A nanobody against the transcription elongation factor GreB

GreB is a bacterial transcription elongation factor that helps backtracked RNA polymerase resume its work. The site studied here was a mostly helical surface, with nonpolar side chains among charged and polar ones.

Target sequence: MNKAFVKESERDDDDDLPEAQALPAGTRNYMTPEGYARLRDELAHLMNVERPSVVQVVSWAASNGDRSENGDYLYGKKRLREIDRRMRFLTKRLDIAEVVDASLQPNRDQIFFGATVVYAGKSGEAQRVSIVGVDEAEPLAGKISWISPVARALIKAREGDTVTLRTPGGVEALDILEVHYPEPAVE

Starting nanobody: EVQLVESGGGVVQPGGSLRLSCAASGFTIMLYGMSWVRQAPGKGPEWVSSIRAIKGTTLYADSVKGRFTISRDNSKNTLYLQMNSLRPEDTALYYCARDKTYNPGRGYDYSSQGTLVTVSS

Numbering ran sequentially along each chain, not by an antibody scheme. All structures and outcomes were computed, reflecting predicted interface quality with no experiment behind them.

Each mutant was compared with the running best, initially the starting nanobody, and its edits were discarded unless stated otherwise. Edited residues always belonged to the binder, and the residues they touched to GreB.

Mutant 1 combined L31D, I54H and Y102F. L31 had packed against R40, L43, A44 and M47, I54 against L94 and D95, and Y102 against Y36 and V99. The set was predicted to be very damaging. No reliable pose emerged, perhaps because aspartate brought a charge to a largely nonpolar patch.

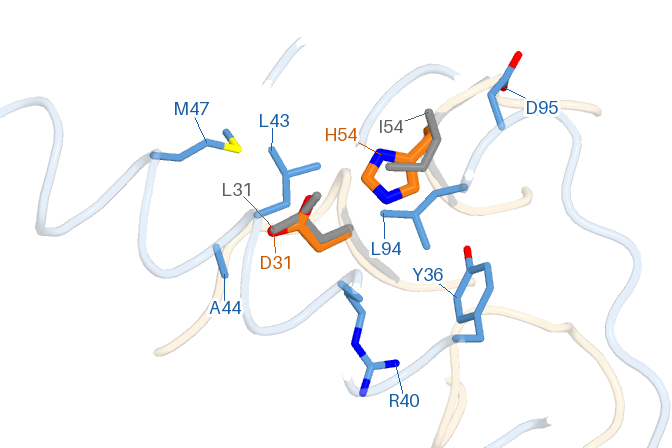
L31D and I54H laid onto the earlier pose, with old side chains gray, new ones orange and target residues, including R40, M47 and L94, blue. Each close-up shows one of several predicted models, with close polar atoms joined by dashes; only those that persist from model to model count as bonds in the text.

Mutant 2 carried I54N and K55H. I54 had rested on L94 and D95, while K55 lay against D95 and made a backbone hydrogen bond to it. This pair was inferior by the score. Its placement was uncertain, and asparagine may have been too polar to cover L94.

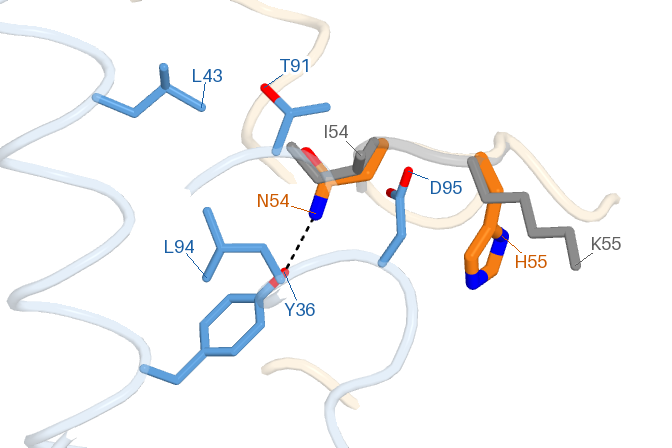
I54N and K55H beside target T91, L94 and D95.

In mutant 3, T28I replaced a hydrogen-bond partner of N48, and L31M replaced the leucine lying on R40, L43, A44 and M47. The edits were expected to hurt greatly. The binder had no dependable pose, possibly because isoleucine lacked threonine's hydroxyl or methionine was too flexible.

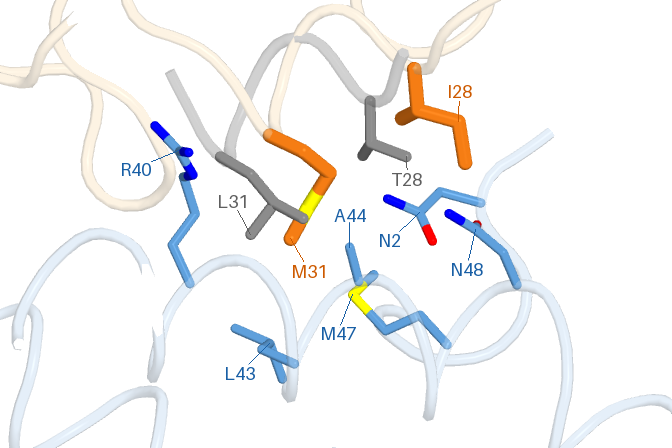
T28I and L31M near target L43, M47 and N48.

Mutant 4 introduced L31W, K55R and Y102V, changing the contacts with the L43 patch, with D95, and with Y36 and V99, respectively. By the score it was far inferior, and no convincing complex formed. Tryptophan may have been too bulky for leucine's place, and valine too short for tyrosine's.

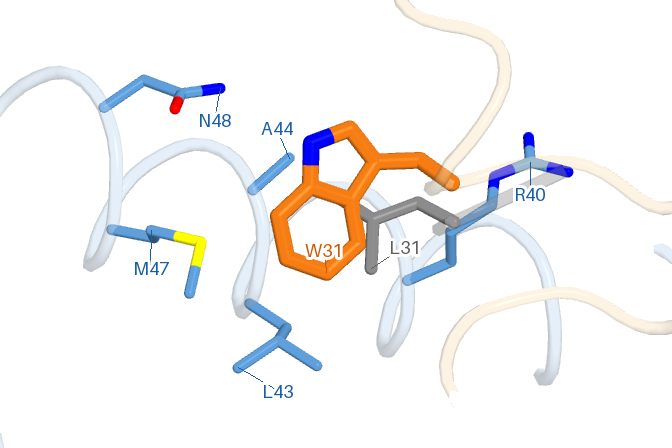
L31W with target R40, L43, A44, M47 and N48.

Mutant 5 made Y32Q, I54H and Y102W. Y32 had leaned on R40, I54 on L94 and D95, and Y102 on Y36 and V99. The combination was predicted to be severely damaging, leaving the new contacts unknown. Losing an aromatic face against arginine may have contributed.

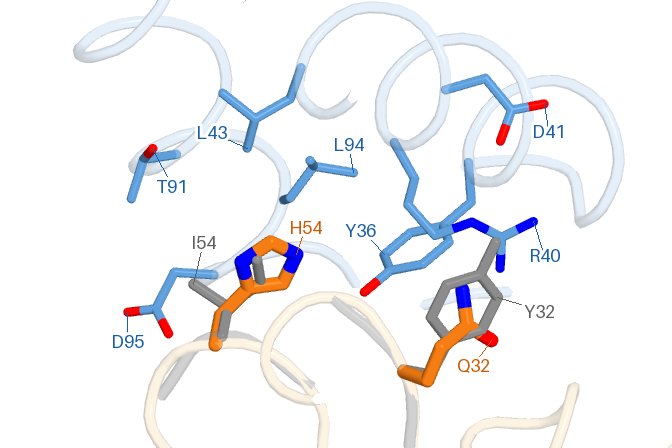
Y32Q and I54H laid onto the earlier pose, near target R40, L94 and D95.

Mutant 6 paired L31V with I54N, at the residues covering the L43 patch and L94. It was much inferior by the score and could not be placed reliably. A shorter side chain at one position and a polar one at the other plausibly reduced nonpolar packing.

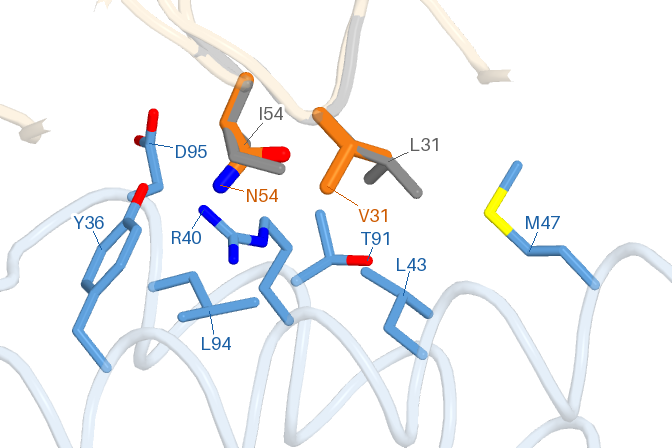
L31V and I54N laid onto the earlier pose, near target L43, M47 and L94.

Mutant 7 used Y32E and Y102L to replace the tyrosine on R40 and the one on Y36 and V99. These edits were expected to hurt. Glutamate could in principle pair with arginine, but no trustworthy pose appeared, perhaps because both rings were gone.

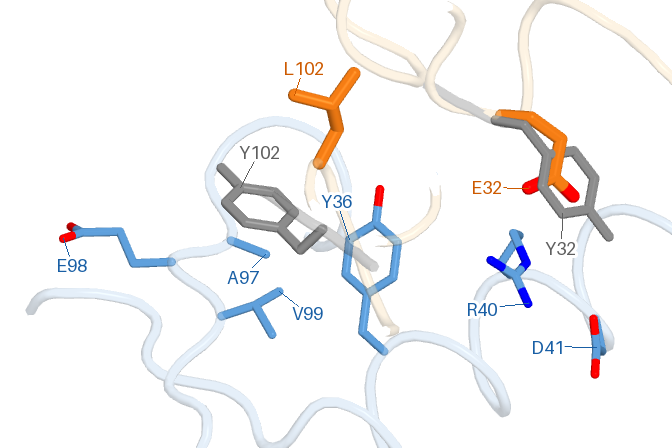
Y32E and Y102L laid onto the earlier pose, near target Y36, R40 and V99.

In mutant 8, Y32F removed the hydroxyl from the ring against R40, and I54T altered the contact with L94 and D95. The changes were predicted to be highly damaging. The pose was unresolved; threonine may have offered L94 too little nonpolar surface, though the missing hydroxyl could also have mattered.

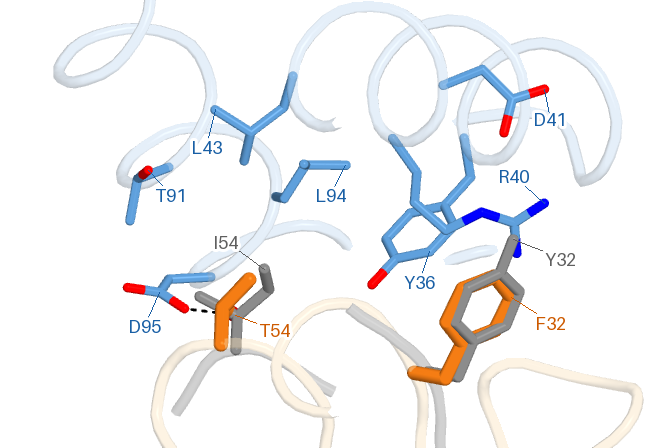
Y32F and I54T near target R40, L94 and D95.

Mutant 9 combined Y32D and Y102W, again at the tyrosines touching R40 and the Y36 and V99 pair. It was inferior by the score. In the model, D32 formed a salt bridge with R40, and W102 still lay against Y36 and V99. These reasonable contacts did not explain the decline.

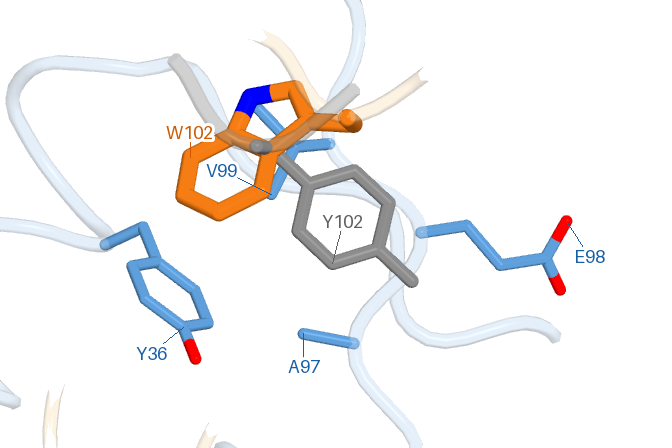
Y102W with target Y36, A97, E98 and V99.

Mutant 10 brought together Y32W, I54P and T101G. Y32 had touched R40, I54 had touched L94 and D95, and T101 had no consistent partner. The set was predicted to be advantageous, and all three edits entered the running best.

W32 stayed on R40, P54 reached T91 as well as L94 and D95, and G101 grazed Y36. The binder's M30 gained packing on M47, while its K55 lost the backbone hydrogen bond to D95. Proline may have stiffened the loop while staying nonpolar, and tryptophan may have given arginine a broader face, but no edit was isolated.

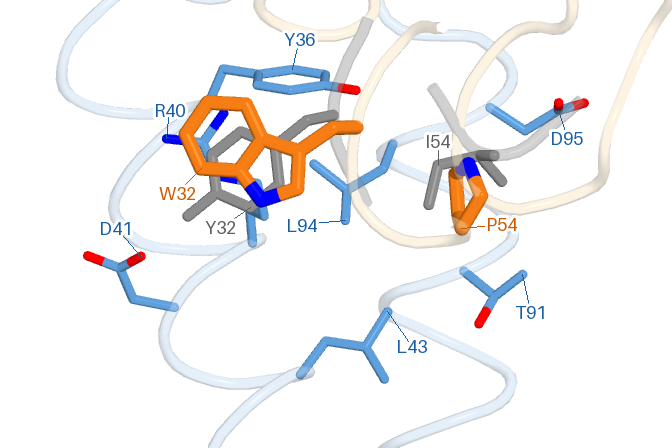
Y32W and I54P near target R40, T91, L94 and D95.

Mutant 11 applied R52G and P54E. R52 had only brushed D95, whereas P54 sat against T91, L94 and D95. The pair was expected to hurt badly, and the binder found no settled position. Removing a positive charge and adding a negative one near D95 was probably unfavorable, and both edits could have loosened the loop.

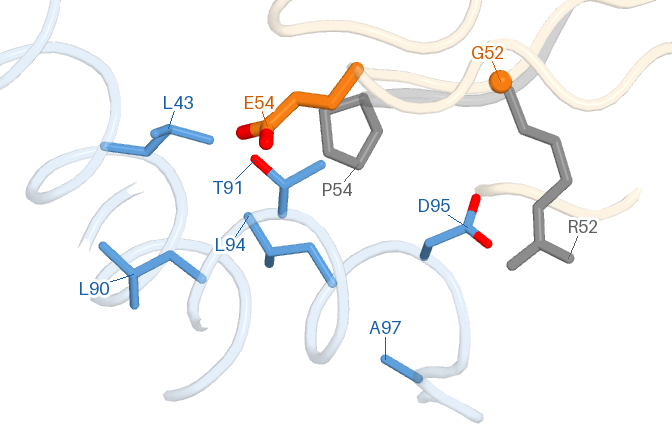
R52G and P54E laid onto the earlier pose, near target T91, L94 and D95.

Mutant 12 carried R52K, K55Y and Y102L. R52 had grazed D95, K55 had packed against it, and Y102 had covered Y36 and V99. The result was far inferior by the score. With no credible pose the cause was unclear, though less positive charge near D95 was one candidate.

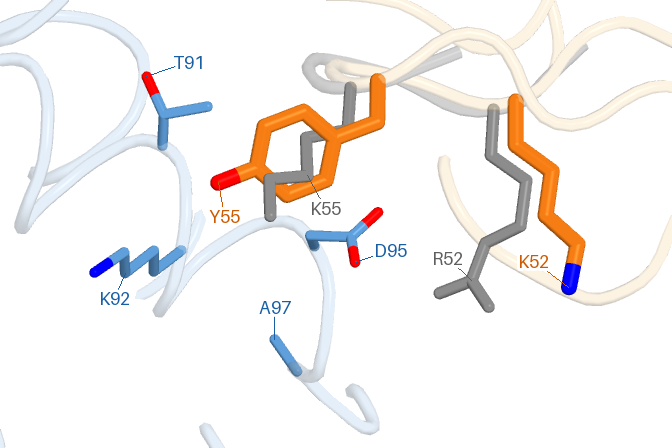
R52K and K55Y with target T91, K92, D95 and A97.

Mutant 13 made M30W and Y102I, where M30 had touched M47 and Y102 had touched Y36 and V99. This was predicted to be strongly damaging. The binder adopted a different pose, with W30 on T91, L94 and D95, and I102 still on Y36 and V99. The large indole may have favored a poorer orientation, occupying the surface that P54 had used.

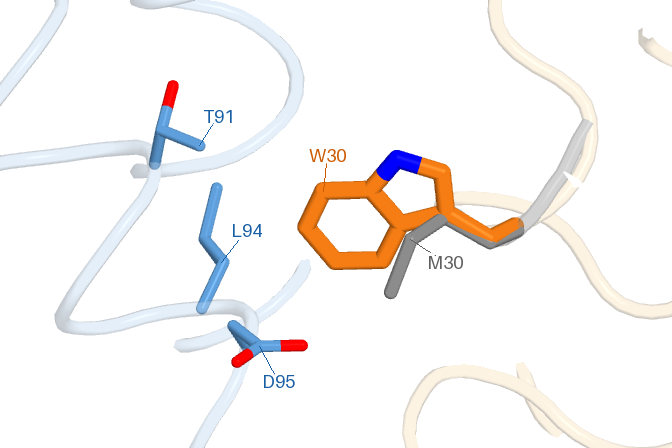
M30W with target T91, L94 and D95, the old binder laid onto the new pose.

In mutant 14, L31N changed the leucine on R40, L43, A44 and M47, and Y102F changed the ring on Y36 and V99. By the score, the mutant was greatly inferior. No reliable arrangement emerged, plausibly because an amide suited the nonpolar patch poorly.

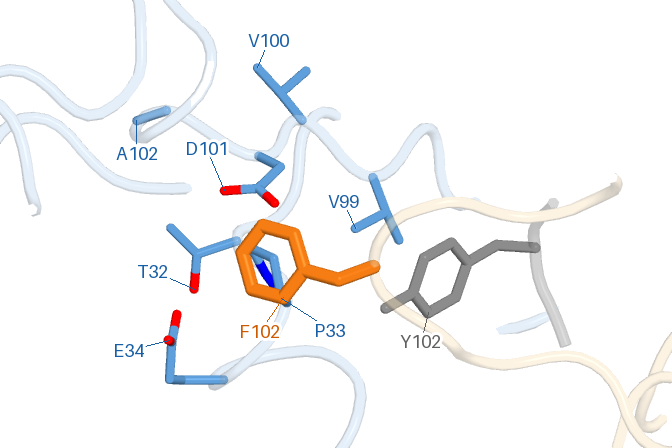
Y102F laid onto the earlier pose, with target P33, E34 and V99.

Mutant 15 paired K55S with Y108F. K55 had rested on D95, and Y108 had no steady contact. The pair was expected to help, and both edits joined the running best. S55 packed against D95, restored the backbone hydrogen bond and added one through its side chain. F108 still had no regular partner, so serine's short polar reach was the likelier explanation, although an indirect effect of F108 remained possible.

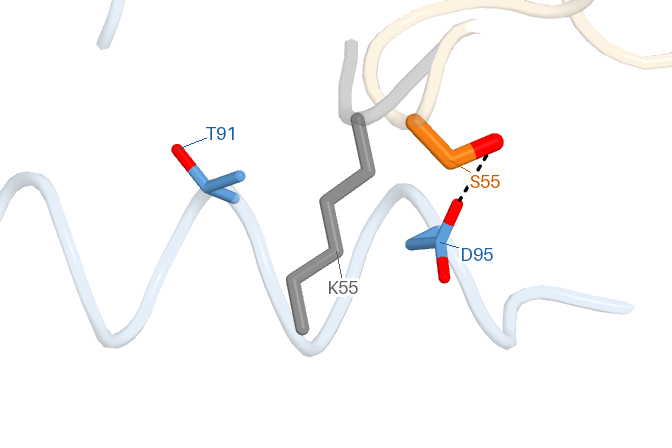
K55S with target T91 and D95.

Mutant 16 introduced A53P and K100R. A53 had lightly touched Y36, and K100 had made a backbone hydrogen bond to R40. It was superior by the score and became the running best. P53 skimmed Y36, L94 and D95, and R100 kept the bond to R40. Nearby, P54 gained packing on L43, while S55 lost its packing on D95 but kept its hydrogen bonds. Adjacent prolines may have set the loop in a better shape, though neither edit was tested alone.

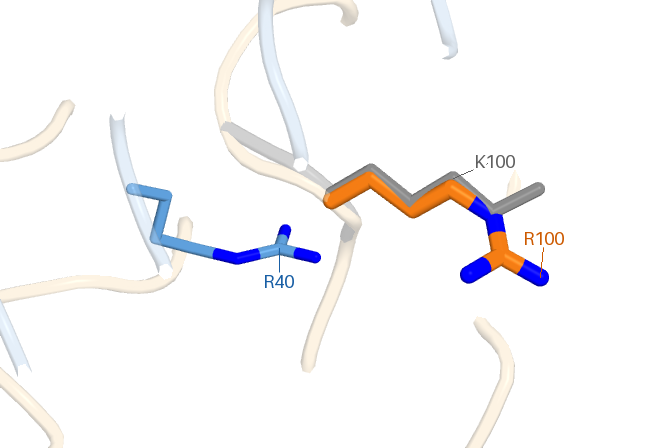
K100R with target R40.

Mutant 17 combined P53W, P54I and Y102F. P53 had brushed Y36, L94 and D95, P54 had covered L43, T91, L94 and D95, and Y102 had lain on Y36 and V99. The edits were predicted to be very damaging, and no dependable pose remained. Isoleucine had fitted position 54 in the starting design, so crowding by tryptophan, the loss of both prolines or the missing tyrosine hydroxyl seemed likelier causes.

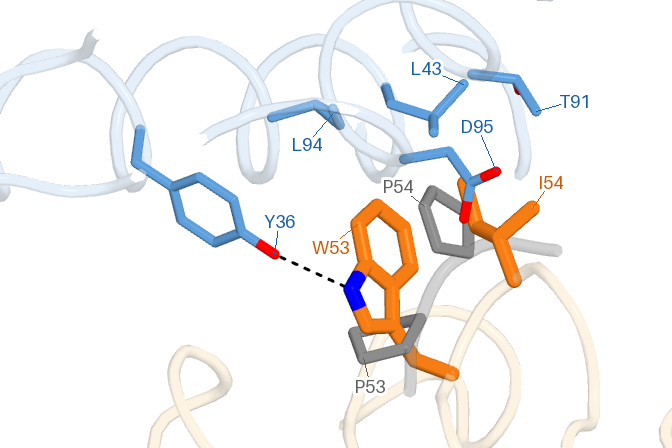
P53W and P54I with target Y36, L43, T91, L94 and D95.

The overall best was mutant 16, carrying Y32W, A53P, I54P, K55S, K100R, T101G and Y108F. It was far superior to the start by the score, with a confidently predicted interface in which the binder's R52 also hydrogen-bonded to the backbone of L94, D95 and A97.

Final sequence: EVQLVESGGGVVQPGGSLRLSCAASGFTIMLWGMSWVRQAPGKGPEWVSSIRPPSGTTLYADSVKGRFTISRDNSKNTLYLQMNSLRPEDTALYYCARDRGYNPGRGFDYSSQGTLVTVSS

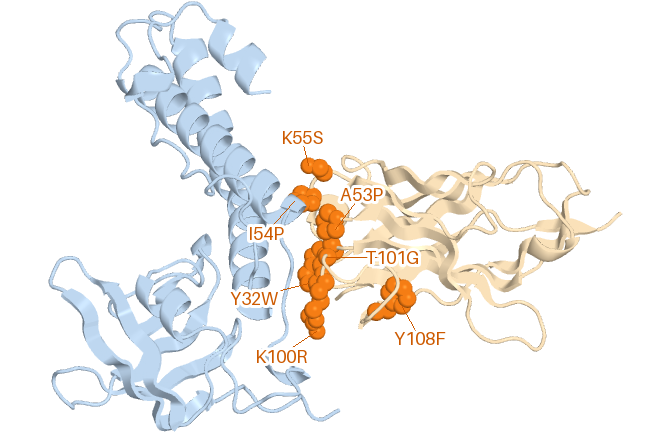
The whole final complex, with the target pale blue, the binder pale orange and side chains that differ from the start as orange spheres.

On this face of GreB, the predictions favored nonpolar packing bordered by hydrogen bonds. The packing came from leucine at binder position 31 on R40, L43, A44 and M47, a broad aromatic at 32 on R40, proline at 54 on L43, T91, L94 and D95, and tyrosine at 102 on Y36 and V99. The favored polar partners were threonine at 28 for N48, arginine at 52 for the target backbone and serine at 55 for D95, with a backbone hydrogen bond linking position 100 to R40.

The predictions disfavored every mutant that replaced the binder's L31 or Y102, put a polar or charged residue at 32 or 54, or placed tryptophan at 30 or 53. Since edits always came in groups, these cautions rested on combinations and did not establish the cost of any single substitution.